The binder, an antibody Fv, covers a patch of a HotDog ACOT-type domain-containing protein that spans a helix, several strands and nearby loops. All structures and outcomes here come from computer predictions assessed at the interface, not from measurements.

Target: MDAAKRAADSRVSLAIITDPGQANSFGTLHGGVMLRLADECGAVAALRHASGGRITTAAIDSMTFLGPVYVGERVELAAEITYVGRSSLEARIEIFAEPLDRAQRRMVALGYGLYVALDDEGHPRPVPPLLLETASDHRTALAAKARQAVRLARRAEAAATEESESESP

Starting design: VH: QVQLVQSGAEVKKPGASVKVSCKASGYNFLLAIINWVRQAPGQGLEWMGDIYPDAGLTQYDKKFQGRVTMTRDTSISTAYMELSRLRSDDTAVYYCARSIQRLSITQGMDVWGQGTTVTVSS VL: DIQMTQSPSFLSASVGDRVTITCRASQGIGNDLAWYQQKPEKAPKRLIYAASNLSSGVPSRFSGSGSGTEFTLTISSLQPEDFATYYCQQNYNWPFTFGQGTKLEIK

Numbering is sequential along each chain. Binder residues are marked VH or VL, and unmarked residues are the target's. Each design is built from and compared with the reference, the best so far, initially the starting design.

## Design 1

Q: VH L103, in CDR-H3, rests against R11, A78, A79, E80, R92 and E94. What does VH L103→T do?

A: Predicted affinity decreases sharply. The model cannot place the binder with confidence, perhaps because threonine is too short and polar for this site.

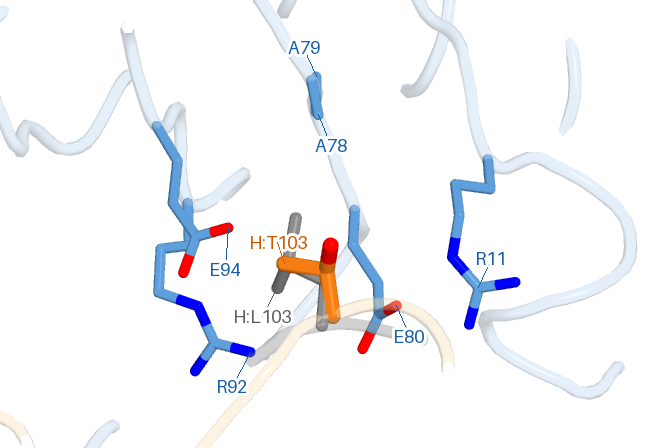
VH L103→T beside R11, E80, R92 and E94, with the old side chain gray, the new one orange and target residues blue. Here and below, any dashes link polar atoms that lie close in one sampled model; some don't hold up in repeat predictions, and the text doesn't count them.

## Design 2

Q: VH L31, in CDR-H1, touches L66 and L110. How does VH L31→H fare?

A: It scores below the reference. Histidine keeps L110 but loses L66, suggesting that these leucines prefer a nonpolar partner.

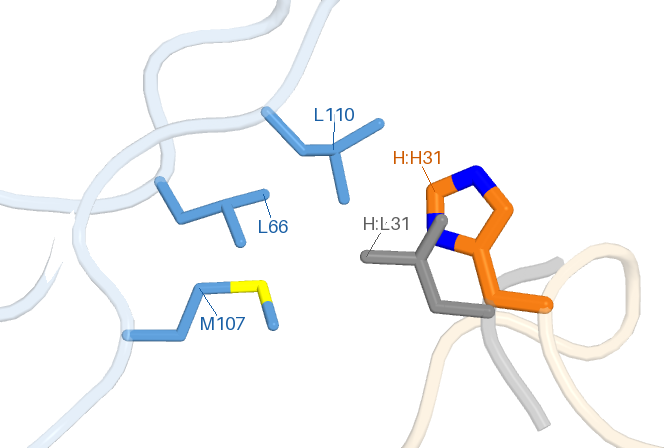
VH L31→H near L66, M107 and L110.

## Design 3

Q: VH A55, in CDR-H2, has no consistent contact with the target. What follows from VH A55→F?

A: Predicted binding is greatly improved, and this becomes the reference. The ring lies against A146, R147 and V150, probably burying helix surface that alanine cannot reach. VH Q101 also gains a backbone hydrogen bond to R92.

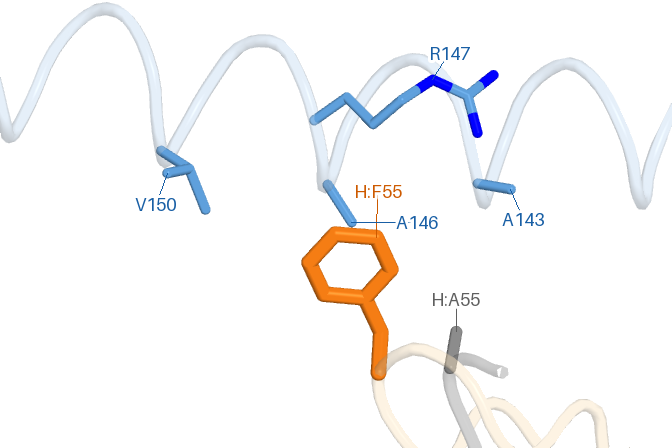
VH A55→F with A143, A146, R147 and V150.

## Design 4

Q: VH F55 covers A146, R147 and V150, while VH L103 meets A78, A79, E80, R92 and E94. What happens with VH F55→L plus VH L103→D?

A: The pair underperforms in silico. VH L55 touches only A143, and VH D103 forms a salt bridge with R11 but sits near the negative E80. Lost helix coverage and charge repulsion could both contribute.

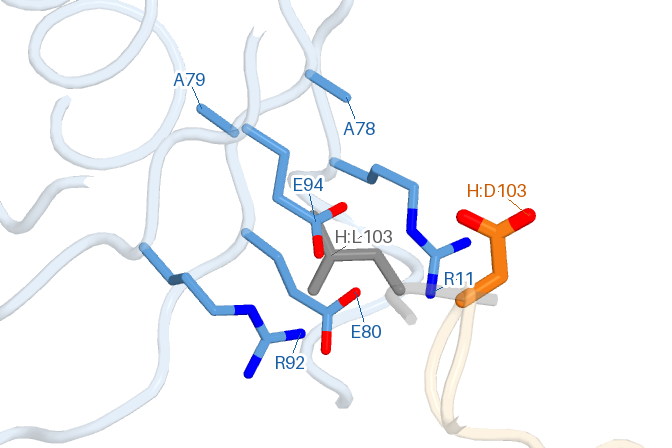
VH L103→D among R11, E80, R92 and E94.

## Design 5

Q: VH D50, in CDR-H2, makes a salt bridge with R139. What is the effect of VH D50→I?

A: The design scores far below the reference, and no reliable binding arrangement emerges. The likely cost is leaving R139 without its countercharge.

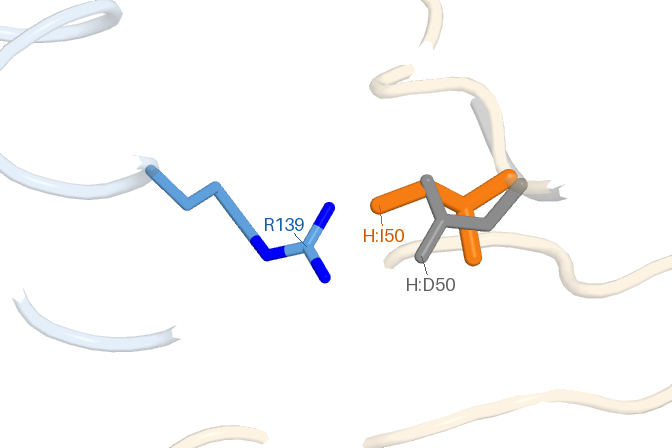
VH D50→I beside R139, with the variant overlaid on the reference's pose.

## Design 6

Q: VH L103 contacts A78, A79, E80, R92 and E94, with a backbone hydrogen bond to E94. How does VH L103→I compare?

A: Predicted affinity increases, and the replacement is carried forward. Isoleucine keeps those interactions and adds R11, while VL N93 gains a hydrogen bond to the E133 backbone. Since the side chains are isomers, shape probably makes the difference.

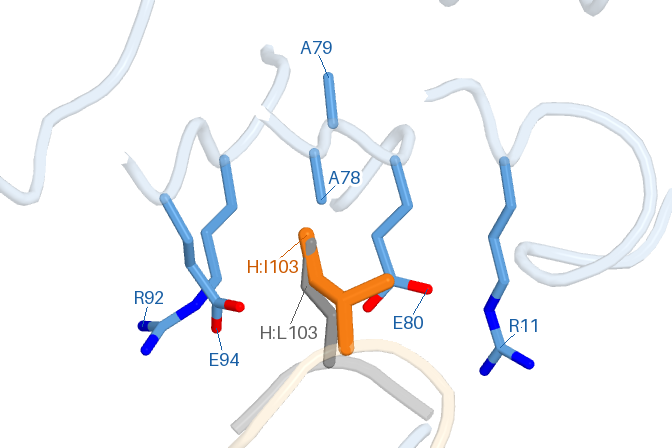
VH L103→I with R11, A78, A79, E80, R92 and E94.

## Design 7

Q: VH I103 nestles among R11, A78, A79, E80, R92 and E94. What about VH I103→V?

A: Predicted binding is greatly reduced. Valine keeps the backbone bond to E94 but loses A79 and R92, and VL N93 loses its hold on E133 and T134. Though only a carbon smaller, valine apparently underfills the site.

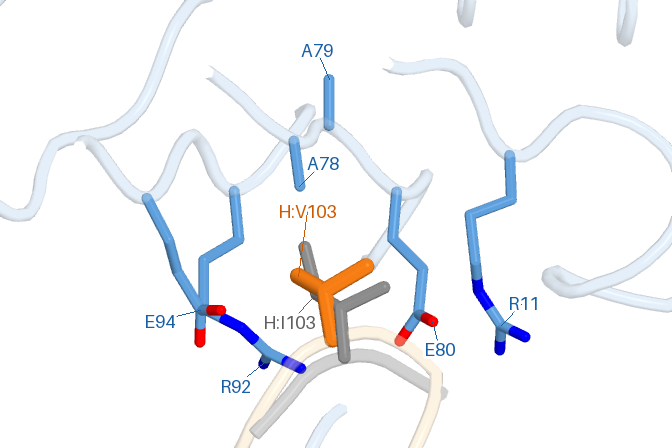
VH I103→V near R11, A79, R92 and E94.

## Design 8

Q: VH I103 bridges R11 and the strands, its backbone bonded to E94. What does VH I103→Y bring?

A: It underperforms by a wide margin in silico. Tyrosine retains only R11, A78 and E80, and VH Q101 trades its bond to R92 for bonds to S136 and R139. The ring may be too bulky, shifting the loop.

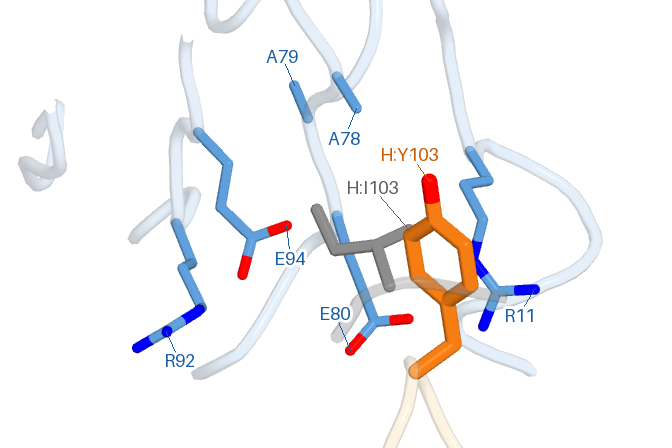
VH I103→Y beside R11, A78, E80 and E94.

## Design 9

Q: VH I33, in CDR-H1, touches R139, while VH S99, in CDR-H3, makes no lasting contact. How do VH I33→Y and VH S99→E fare together?

A: They outperform the reference in silico, and both are kept. VH Y33 stays against R139, VH E99 forms a salt bridge with it, and VL F96 now reaches it too, though VL N93 loses its bond to E133. Enclosing the arginine more fully plausibly helps, but neither replacement can be credited alone.

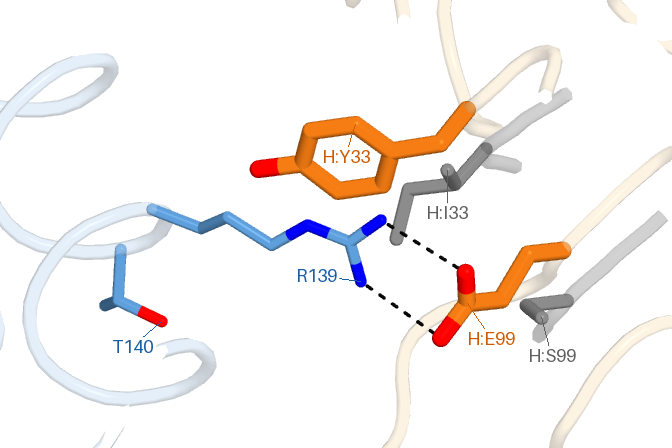
VH I33→Y and VH S99→E with R139 and T140.

## Design 10

Q: VL N93, in CDR-L3, only grazes E133, T134 and A135. What results from VL N93→I?

A: Predicted binding is essentially unchanged, so the reference stands. Isoleucine brushes the same residues, probably too lightly for its chemistry to matter.

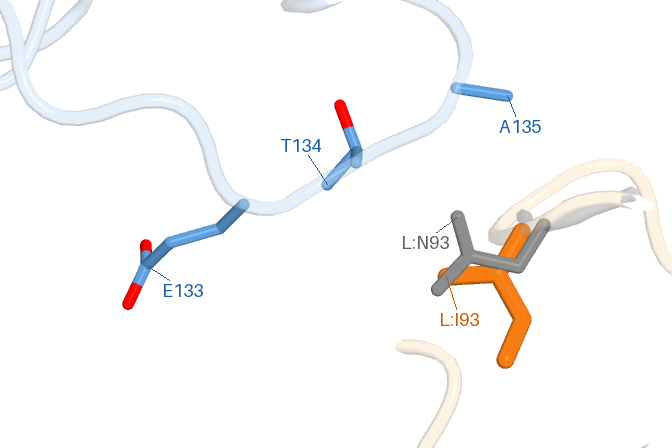
VL N93→I near E133, T134 and A135.

## Design 11

Q: VL F96, also in CDR-L3, leans on A135 and R139. How does VL F96→I score?

A: It scores about level with the reference and is not kept. Isoleucine makes no consistent contact, but VH Y33 gains a hydrogen bond to the R139 backbone and VH N35 also bonds to R139, which may compensate.

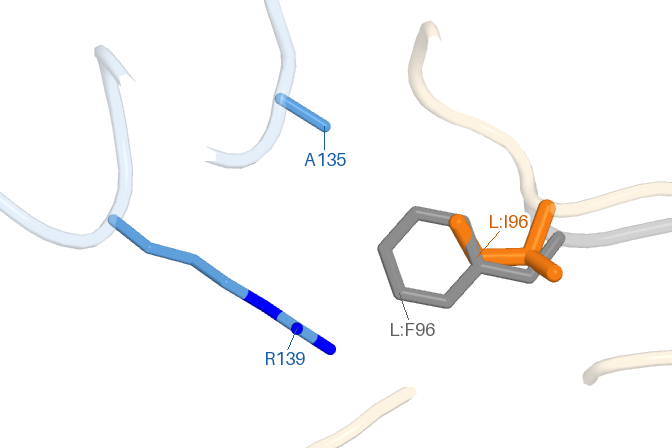
VL F96→I beside A135 and R139.

## Design 12

Q: VH Y33 lies against R139. What happens with VH Y33→Q?

A: Predicted affinity decreases. Glutamine still touches R139, but the salt bridge from VH E99 disappears. The ring may help hold the arginine in place for that pairing.

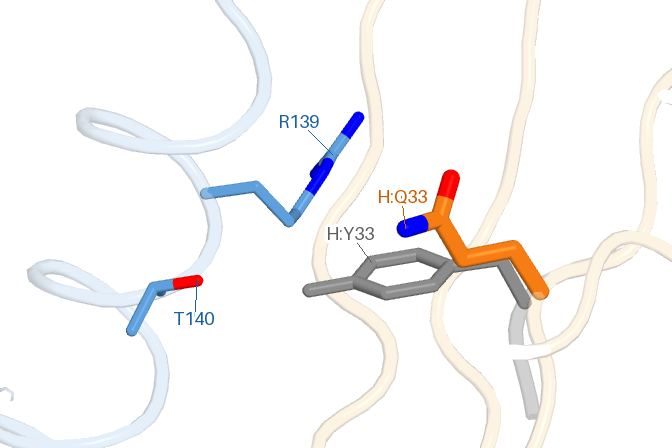
VH Y33→Q with R139 and T140.

## Design 13

Q: VH N35, in CDR-H1, is in slight contact with R139. What does VH N35→E do?

A: Predicted affinity holds roughly steady, and the reference stays. Glutamate forms a salt bridge with R139, but VH D50 and VH E99 may already satisfy that charge.

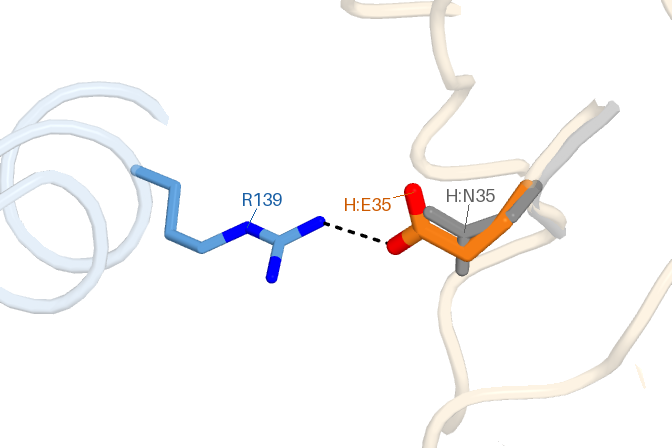
VH N35→E next to R139.

## Design 14

Q: With VH N35 at the fringe of R139, how does the shorter acid, VH N35→D, compare?

A: Predicted binding is again about the same, and asparagine is retained. Aspartate also pairs with R139, suggesting that another acid adds little at either length.

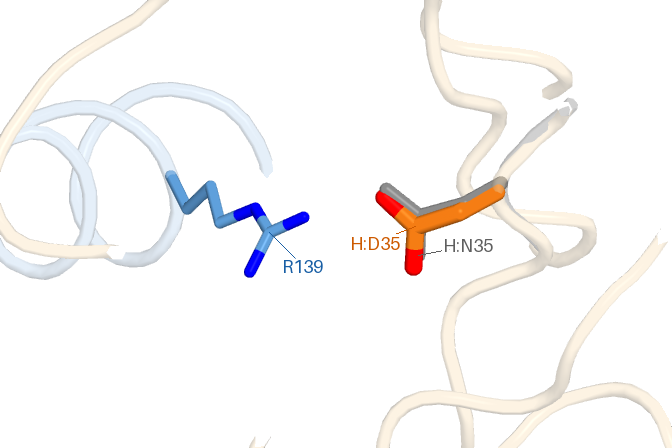
VH N35→D next to R139.

## Design 15

Q: VH R102 touches the target's F96 and M107, close to the positive R92, and VH I103 spans R11 and the strands. What follows from VH R102→Y with VH I103→W?

A: Predicted binding is reduced. VH Y102 keeps only M107, VH W103 touches A78 and hydrogen-bonds to E94, and VH Q101 lets go of R92. Poorer packing may outweigh any relief of repulsion, though the replacements cannot be judged separately.

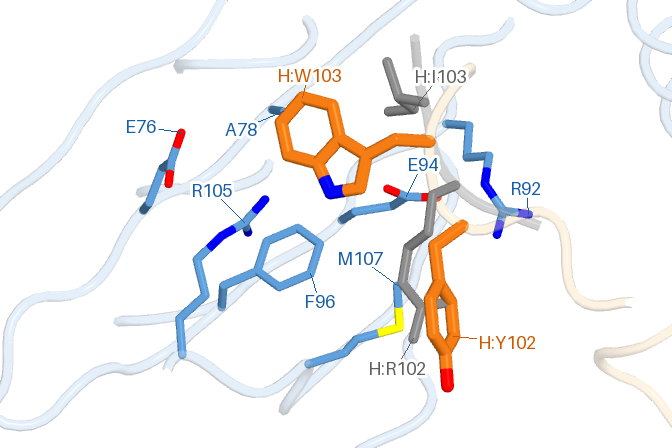
VH R102→Y and VH I103→W with the target's A78, R92, E94, F96 and M107.

## What the predictions favor

The best overall is design 9, which scores far above the start and carries VH I33→Y, VH A55→F, VH S99→E and VH L103→I.

Final design: VH: QVQLVQSGAEVKKPGASVKVSCKASGYNFLLAYINWVRQAPGQGLEWMGDIYPDFGLTQYDKKFQGRVTMTRDTSISTAYMELSRLRSDDTAVYYCAREIQRISITQGMDVWGQGTTVTVSS VL: DIQMTQSPSFLSASVGDRVTITCRASQGIGNDLAWYQQKPEKAPKRLIYAASNLSSGVPSRFSGSGSGTEFTLTISSLQPEDFATYYCQQNYNWPFTFGQGTKLEIK

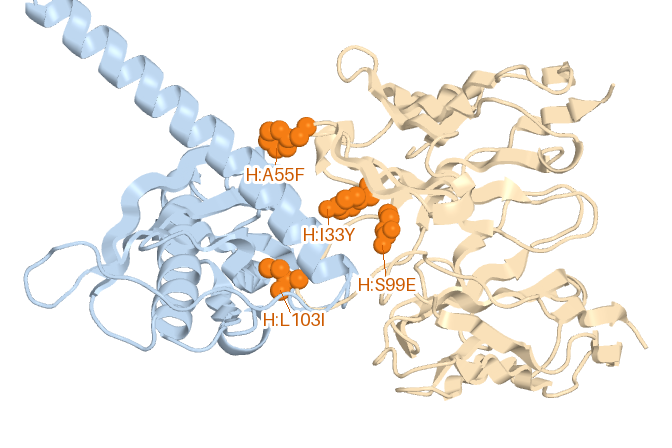
The final complex, with the target pale blue, the binder pale orange and side chains that differ from the start as orange spheres.

On the helix, the predictions favor surrounding R139 with acids and an aromatic ring, supplied by VH D50, VH E99 and VH Y33. Further along, they favor a large hydrophobic side chain, VH F55, over A146 and R147. VH Y52, VH L57, VL Y92 and VL W94 also line this helix but are never varied.

On the strands, they favor a medium-sized aliphatic residue at VH 103, isoleucine ahead of leucine, and nonpolar leucine at VH 31.

The replacements to avoid are smaller, polar or aromatic residues at VH 103, a hydrophobic residue in place of VH D50, histidine at VH 31 and glutamine at VH 33. An extra acid at VH 35, or isoleucine at VL 93 or VL 96, leaves predicted binding about where it is.